A methionine at the very tip of the target's chain lies beside an exposed strand, and together they shape the site for a 114-residue minibinder. The target is peroxisomal membrane associated protein 20 (pmp20) from Schizosaccharomyces pombe. All structures and outcomes here are computed rather than measured, so real binding may differ.

Target sequence: MVAVGSTLPKVTLWENKPEEVVEFPSQGKFIIVGVPGAFTPPCSSQVPGYIANEKQFAAKGISGIYVVAVNDVFVTKAWKKSFDGGEQSGVHFVADWNGEFTKAFDAGFDASGLLGPLRSKRYAAVVENGKVVKVFIENEVTDVDISSADKVLSSL

Starting binder: MKIEIEVEITDPKTGEVWIYFFEIASPERLEELLKNDMQRIKKRGVDKITVIVRADDPEKARELAELIVRIFKELGFTNIRVEIRGNEIVVLAELGSDPEELIRKAEELVRKAE

Here is the predicted structure of the unmutated complex.
């Protein structure tokens, strides 16, 4: 379970290419969206809402949106490109290829029967000045409801 | 059944409000979540928690609120209030001070003022 009031784990994450490290802002507000896997139908139904609402999130003071998946960076980059407007979007598609961020964030589950030994639960987290201030947690990893862009945006 | 739960937690040091938003399908999931997470949060010195339950079925919402009240009492919360706001049930829980500890603190403050 991801804990509100805590700081982010100091774990390396990647985007775009294998050696490109993600730097989360130390100040301001941003959103982490944890997803079970790139290209899966529920995750692919969730992400367009975040892309479409980038301006609305920015108007609420959100400096960035980081979609995190336990996939390698080649997968997350291709996934971003697969969406209408994805290449032009400021939404970060972040690779947690070894699952260490997901594990440290206490957001992992065993998906061995379908996706792989460790995958992320579906959640959204609002981070403000390095602290997790809001967390939206789905009952099932296949649900896209409380962690949808519309629900997160309406809470801001 | 779809039940939405909002848990608002106030940081005693800053007054900042931290919020969990959950969707749950069973009382067992709620009990597990609250016991595991609230105990961790209590250890961090949090003294105020508000839980808002929103369900399509008001009777189910009341049953869950009763469960939440029971769990909070087990965790040491003593100032538990329940409010009904349409189809929402709000449970406000504050970490209760031990009455003997409050008396001891009061006695200590009086002693120091001498």
């Amino acid at each position: 379970m991801v804990a509100v009031g805590s700081t982010l784990p100091k774990v390396t994450l990647w985007e775009n290419k294998p050696e490109e490290v993600v730097e989360f802002p130390s100040q301001g507000k941003f959103i982490i969206v944890g997803v079970p896997g790139a290209f899966t139908p529920p995750c692919s139904s969730q992400v367009p809402g975040y892309i479409a609402n980038e301006k609305q999130f920015a108007a609420k003071g959100i400096s960035g949106i980081y979609v995190v998946a336990v996939n390698d960076v080649f997968v997350t980059k291709a996934w971003k490109k697969s969406f209408d407007g994805g290449e032009q979007s400021g939404v970060h598609f972040v690779a947690d290829w070894n699952g260490e961020f997901t594990k440290a964030f206490d957001a992992g589950f065993d998906a061995s029967g379908l996706l792989g030994p460790l995958r992320s639960k579906r959640y959204a987290a609002v981070v403000e000045n390095g602290k997790v201030v809001k967390v939206f947690i789905e009952n099932e990893v296949t649900d896209v409801d409380i962690s949808s862009a519309d629900k997160v945006l309406s809470s801001l | 059944m779809k039940i939405e739960i909002e848990v608002e937690i106030t940081d005693p040091k800053t007054g900042e409000v931290w919020i969990y938003f959950f969707e749950i399908a069973s009382p067992e999931r709620l009990e597990e979540l609250l016991k595991n997470d609230m105990q961790r949060i209590k250890k961090r010195g949090v003294d105020k928690i508000t839980v808002i339950v929103r369900a399509d079925d008001p009777e189910k919402a009341r049953e869950l609120a009763e469960l939440i009240v029971r769990i909070f009492k087990e965790l040491g919360f003593t100032n538990i209030r329940v409010e009904i706001r349409g189809n929402e049930i709000v449970v406000l829980a504050e970490l209760g001070s031990d009455p003997e500890e409050l008396i001891r603190k009061a006695e200590e403050l009086v002693r120091k003022a001498e």

The binder's second strand pairs, backbone to backbone, with target Val133, Val135, Ile137 and Asn139. Its side chains face the target's opening loop, Met1 to Gly5, and an acidic loop spanning Glu138 to Asp145. Every substitution below is in the binder.

## Step 1: Position 18

Is Trp18Tyr a gain or a loss for binding?

Prediction: Seemingly neither. Tyrosine covers target Val4, Gly5 and Val133 from the pairing strand, as tryptophan does, so the smaller ring appears sufficient. Elsewhere, binder Lys2 and Phe21 lose touch with target Asp145 and Ile146, respectively, at no evident cost. The starting design stays.

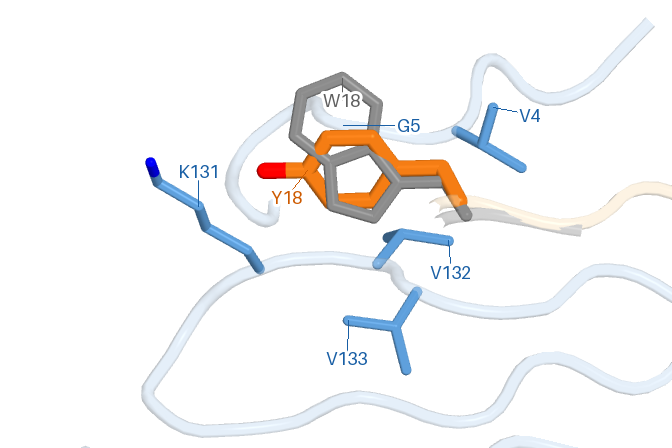
Trp18Tyr, with the old side chain gray, the new one orange, and target residues including Val4, Gly5 and Val133 blue. In every panel, a dashed line is a polar contact in that particular model; the description keeps to bonds found in a majority of the models.

## Step 2: Positions 16, 19 and 44

What is the expected outcome of Glu16Trp+Ile19Phe+Arg44Gln?

Prediction: Probably much weaker binding. Beforehand, binder Ile19 pairs with the target strand and rests against its Lys134, helical Arg44 hydrogen-bonds to the backbone of target Val4, and Glu16 has no steady partner. The variant cannot be placed reliably, so its contacts cannot show which substitution is responsible. All are dropped.

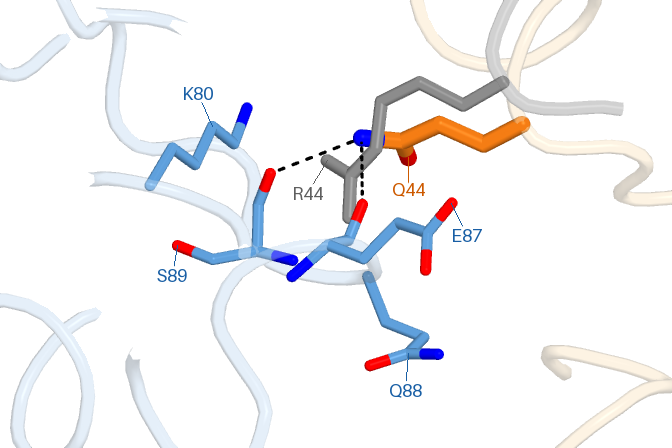
Arg44Gln, with the earlier binder overlaid, near target Lys80, Glu87, Gln88 and Ser89.

## Step 3: Positions 18, 19 and 24

Claim: Trp18Tyr+Ile19Val+Ile24Val binds better than the best design so far. Agree or disagree?

Prediction: Agree, it binds better. All three sit on the pairing strand. Tyr18 preserves the ring's contacts, Val19 keeps its backbone bonds but no longer leans on target Lys134, and Val24, like isoleucine, only grazes target Asn139. These contacts do not explain the gain, and Trp18Tyr alone is neutral. All three carry forward.

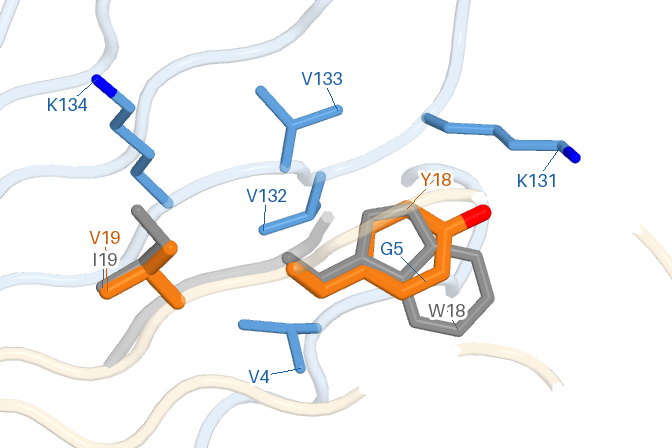
Trp18Tyr+Ile19Val beside target Val4, Gly5, Val133 and Lys134.

## Step 4: Positions 19 and 37

Is binding lower or higher after Val19Phe+Asp37Val?

Prediction: Far lower. Binder Val19 pairs with target Val133 and Val135, and helical Asp37 touches target Met1, but the variant finds no dependable placement. Phe19 also features in step 2, suggesting that a bulky ring disturbs strand pairing, though it is never tested alone. Neither substitution is kept.

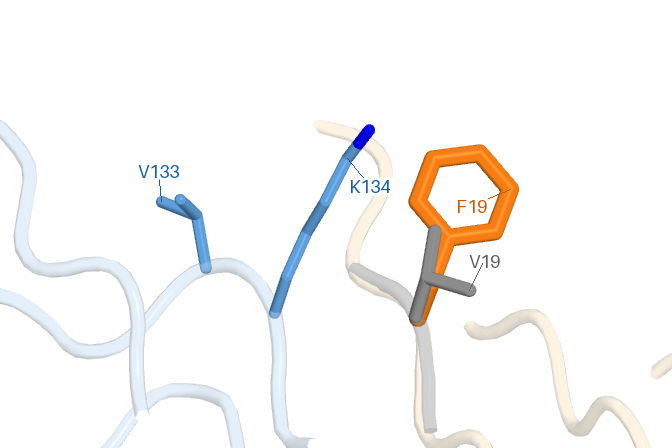
Val19Phe beside target Val133 and Lys134.

## Step 5: Position 20

Does Tyr20His raise, lower or preserve binding?

Prediction: It lowers it sharply. From the pairing strand, Tyr20 nestles against target Met1, Val4 and Val135 and hydrogen-bonds to the backbone of Val2 and Val4. With histidine, the binder sits differently, and this residue meets target Val21 and Glu23. Histidine may be too polar for the original hydrophobic patch. Tyr20 stays.

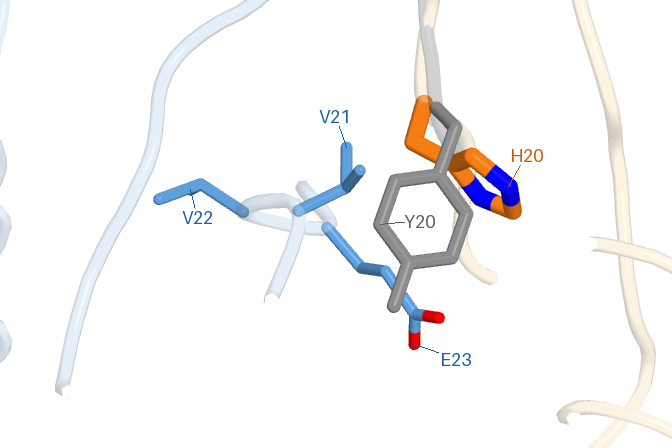
Tyr20His, with the earlier binder overlaid, near target Val21, Val22 and Glu23.

## Step 6: Positions 25 and 37

Is Ala25Asp+Asp37Leu at least as good as the best design so far?

Prediction: Yes, and it surpasses it. In a binder loop, Asp25 hydrogen-bonds to target Asn139, which alanine only brushes. Leu37 touches target Met1 as aspartate does, but offers it a nonpolar neighbor. Binder Arg40 also gains a salt bridge to target Asp106. Either substitution could account for the gain, and both carry forward.

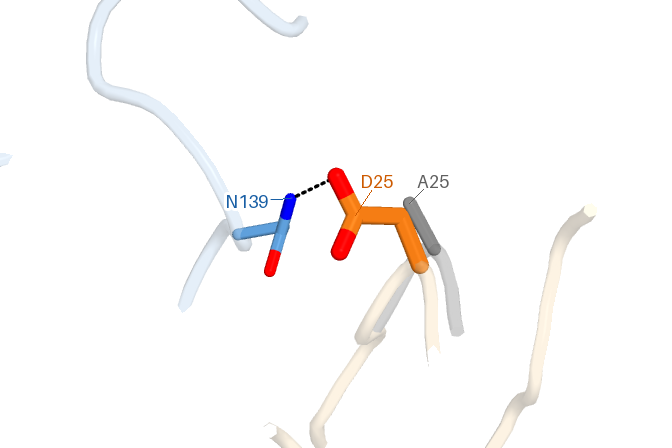
Ala25Asp beside target Asn139.

## Step 7: Position 18

Would you call Tyr18Ser a gain or a loss?

Prediction: Seemingly a large loss. The binder's tyrosine lies across target Val4, Gly5 and Val133, whereas with serine no convincing complex forms. Since tryptophan and tyrosine both serve, this spot probably needs a broad side chain to cover the space glycine leaves open. Tyr18 stays.

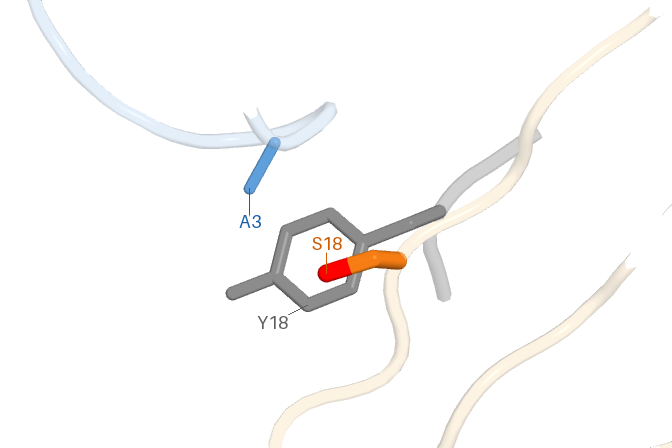
Tyr18Ser, with the earlier binder overlaid, near target Ala3.

## Step 8: Position 24

What should we expect from Val24Leu?

Prediction: Probably unchanged binding. Either strand residue only skims target Asn139, so the extra carbon seems to have little to do. Binder Glu16 loses a salt bridge to target Lys131, and binder Asp25 its hydrogen bond to Asn139, suggesting neither link is essential. Val24 stays.

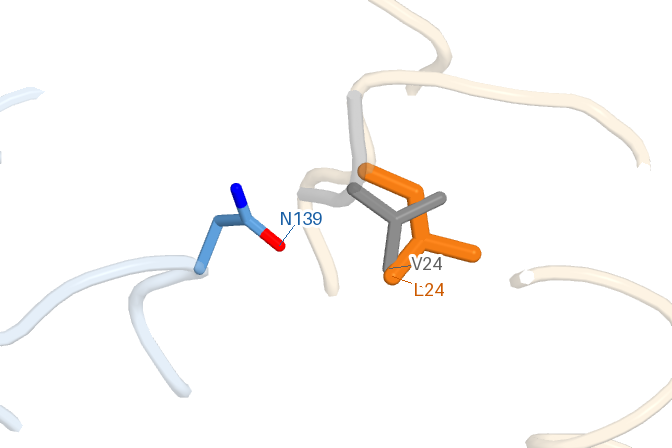
Val24Leu beside target Asn139.

## Step 9: Position 4

Claim: Glu4Tyr improves on the best design so far. Agree or disagree?

Prediction: Agree, it binds better. Glu4, on the binder's first strand, touches target Ile146 and forms a salt bridge with Lys151, but sits near the like-charged Asp145. Tyrosine gives up the bridge, lies against Asp145 and Ile146, and hydrogen-bonds to Asp145. Replacing repulsion with a hydrogen bond plausibly outweighs the lost bridge. Tyr4 carries forward.

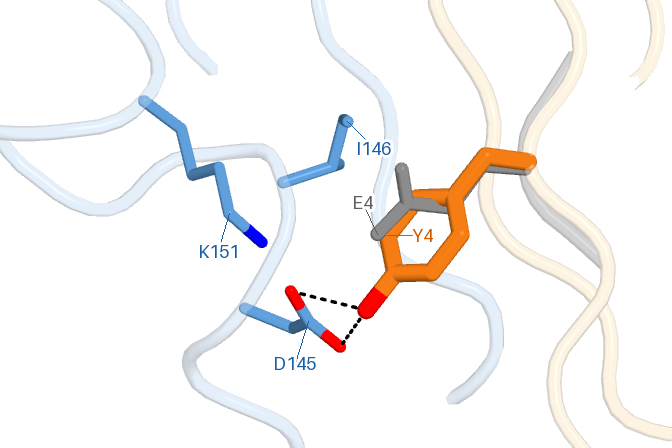
Glu4Tyr beside target Asp145, Ile146 and Lys151.

## Step 10: Positions 23, 29 and 37

Does Glu23Ile+Arg29Leu+Leu37Met leave binding lower or higher?

Prediction: Lower. On the pairing strand, Ile23 removes a negative charge near target Glu138, Asp143 and Asp145, and rests against Glu138 and Asn139. On the helix, Met37 meets target Met1, which Leu37 by now hardly reaches. However, Leu29 forfeits arginine's hydrogen bonds to target Asn139 and salt bridge to Glu140, and binder Asp25 ends up near that acid. These costs may dominate, and the set is dropped.

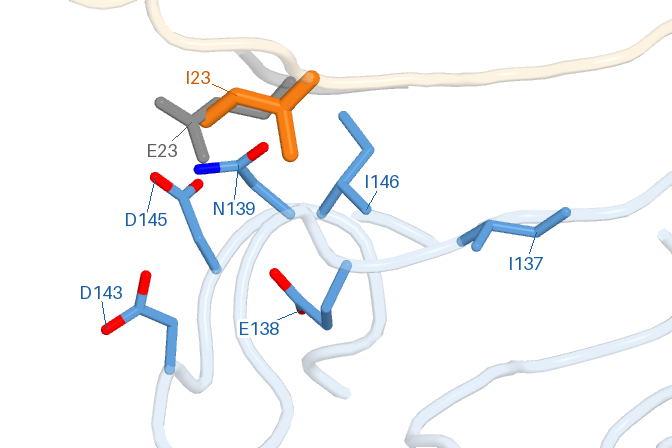
Glu23Ile among target Glu138, Asn139, Asp143 and Asp145.

## Step 11: Positions 22 and 24

Is binding raised, lowered or preserved by Phe22Ser+Val24His?

Prediction: Greatly lowered. Phe22 reaches from the pairing strand to target Met1 and Ile137, while binder Val24 makes scant contact. The variant has no trustworthy position on the target. Losing the hydrophobic ring is the likelier cause, though histidine may contribute. Neither substitution is kept.

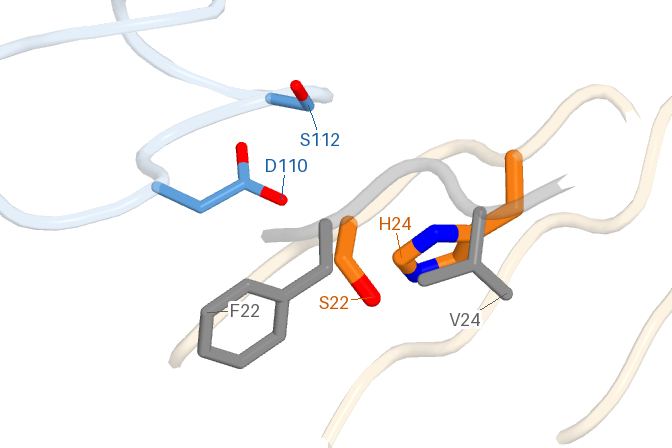
Phe22Ser+Val24His, with the earlier binder overlaid, near target Asp110 and Ser112.

## Step 12: Positions 2, 4 and 29

Does Lys2Gln+Tyr4Val+Arg29Phe clear the bar set by the best design so far?

Prediction: No, it falls short. Gln2 loses lysine's salt bridge to target Asp145. Val4 loses tyrosine's hold on that aspartate and scarcely reaches target Ile146. Phe29 cannot replace arginine's bonds to target Asn139 and Glu140. Each substitution removes a partner of the acidic loop, and a new salt bridge from binder Glu23 to target Lys151 apparently cannot compensate. None is kept.

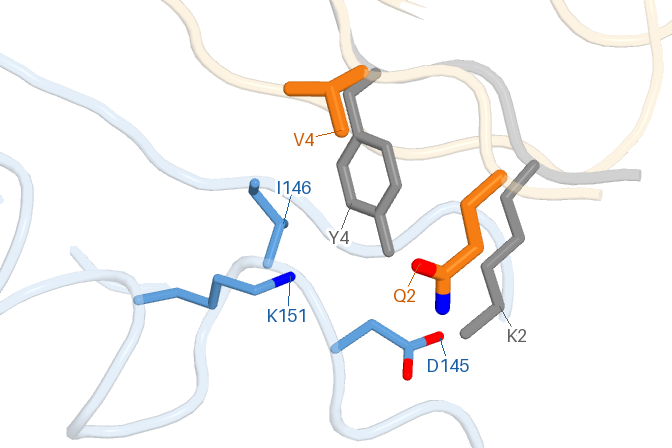
Lys2Gln+Tyr4Val beside target Asp145, Ile146 and Lys151.

## Step 13: Positions 2, 23 and 36

Does Lys2Arg+Glu23Asn+Asn36Glu amount to a gain or a loss?

Prediction: Seemingly a slight gain. Arg2, in the binder's opening loop, keeps the salt bridge to target Asp145. Asn23 trades charge repulsion for hydrogen bonds to target Glu138, Asp145 and the Asn139 backbone, and touches Ile146. Helical Glu36 reaches target Met1, where asparagine has no steady contact. Asn23 is a plausible contributor but is not tested alone. All three carry forward.

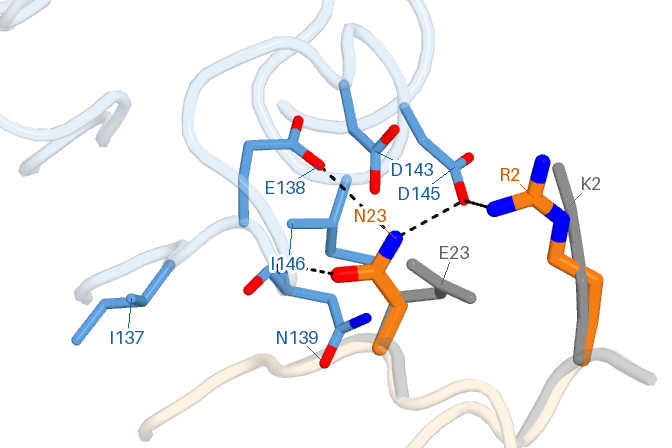
Lys2Arg+Glu23Asn beside target Glu138, Asn139, Asp145 and Ile146.

## Step 14: Positions 20 and 44

What outcome is expected of Tyr20Ile+Arg44Trp?

Prediction: Probably unchanged binding. Ile20 retains contact with target Val4 and Val135 but loses tyrosine's hydrogen bonds and its contact with Met1. Trp44 leans on target Val4 instead of bonding to its backbone. Binder Phe22 and Glu36 lose their packing, while Leu33 meets target Met1. Set beside Tyr20His, this suggests hydrophobicity matters most at position 20, although Trp44 may be compensating. Neither substitution is kept.

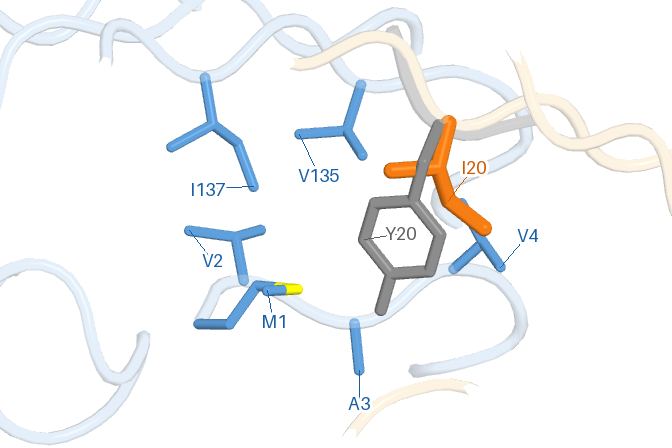
Tyr20Ile beside target Met1, Val4 and Val135.

## Which design comes out on top?

The step 13 design does, and it is predicted to bind far better than the start. It carries Lys2Arg+Glu4Tyr+Trp18Tyr+Ile19Val+Glu23Asn+Ile24Val+Ala25Asp+Asn36Glu+Asp37Leu.

Final binder: MRIYIEVEITDPKTGEVYVYFFNVDSPERLEELLKELMQRIKKRGVDKITVIVRADDPEKARELAELIVRIFKELGFTNIRVEIRGNEIVVLAELGSDPEELIRKAEELVRKAE

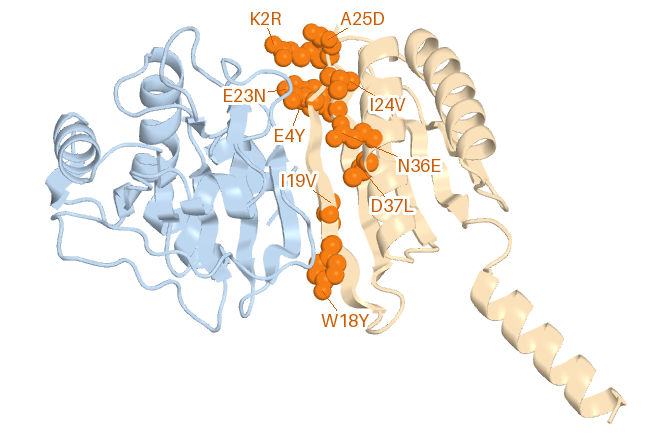
The final complex, with the target pale blue, the binder pale orange, and side chains that differ from the start as orange spheres.

## What does this target want from a binder?

The predictions favor a strand that pairs with target Val133 to Ile137 through binder positions 19 and 21. Around it, they favor hydrophobic cover for the target's opening loop: tyrosine or tryptophan at 18, tyrosine or perhaps isoleucine at 20, and probably phenylalanine at 22. Valine suits position 19, while 24 accepts valine or leucine.

Facing the acidic loop, the preferred binders offer positive charges and hydrogen-bond donors: lysine or arginine at 2, tyrosine at 4, asparagine at 23 and arginine at 29. Of these, only Tyr4 is tested alone.

The predictions argue against serine at 18, histidine at 20 and glutamate at 4. Less certainly, because the substitutions come in groups, they also disfavor phenylalanine at 19, serine at 22 and a nonpolar residue at 29.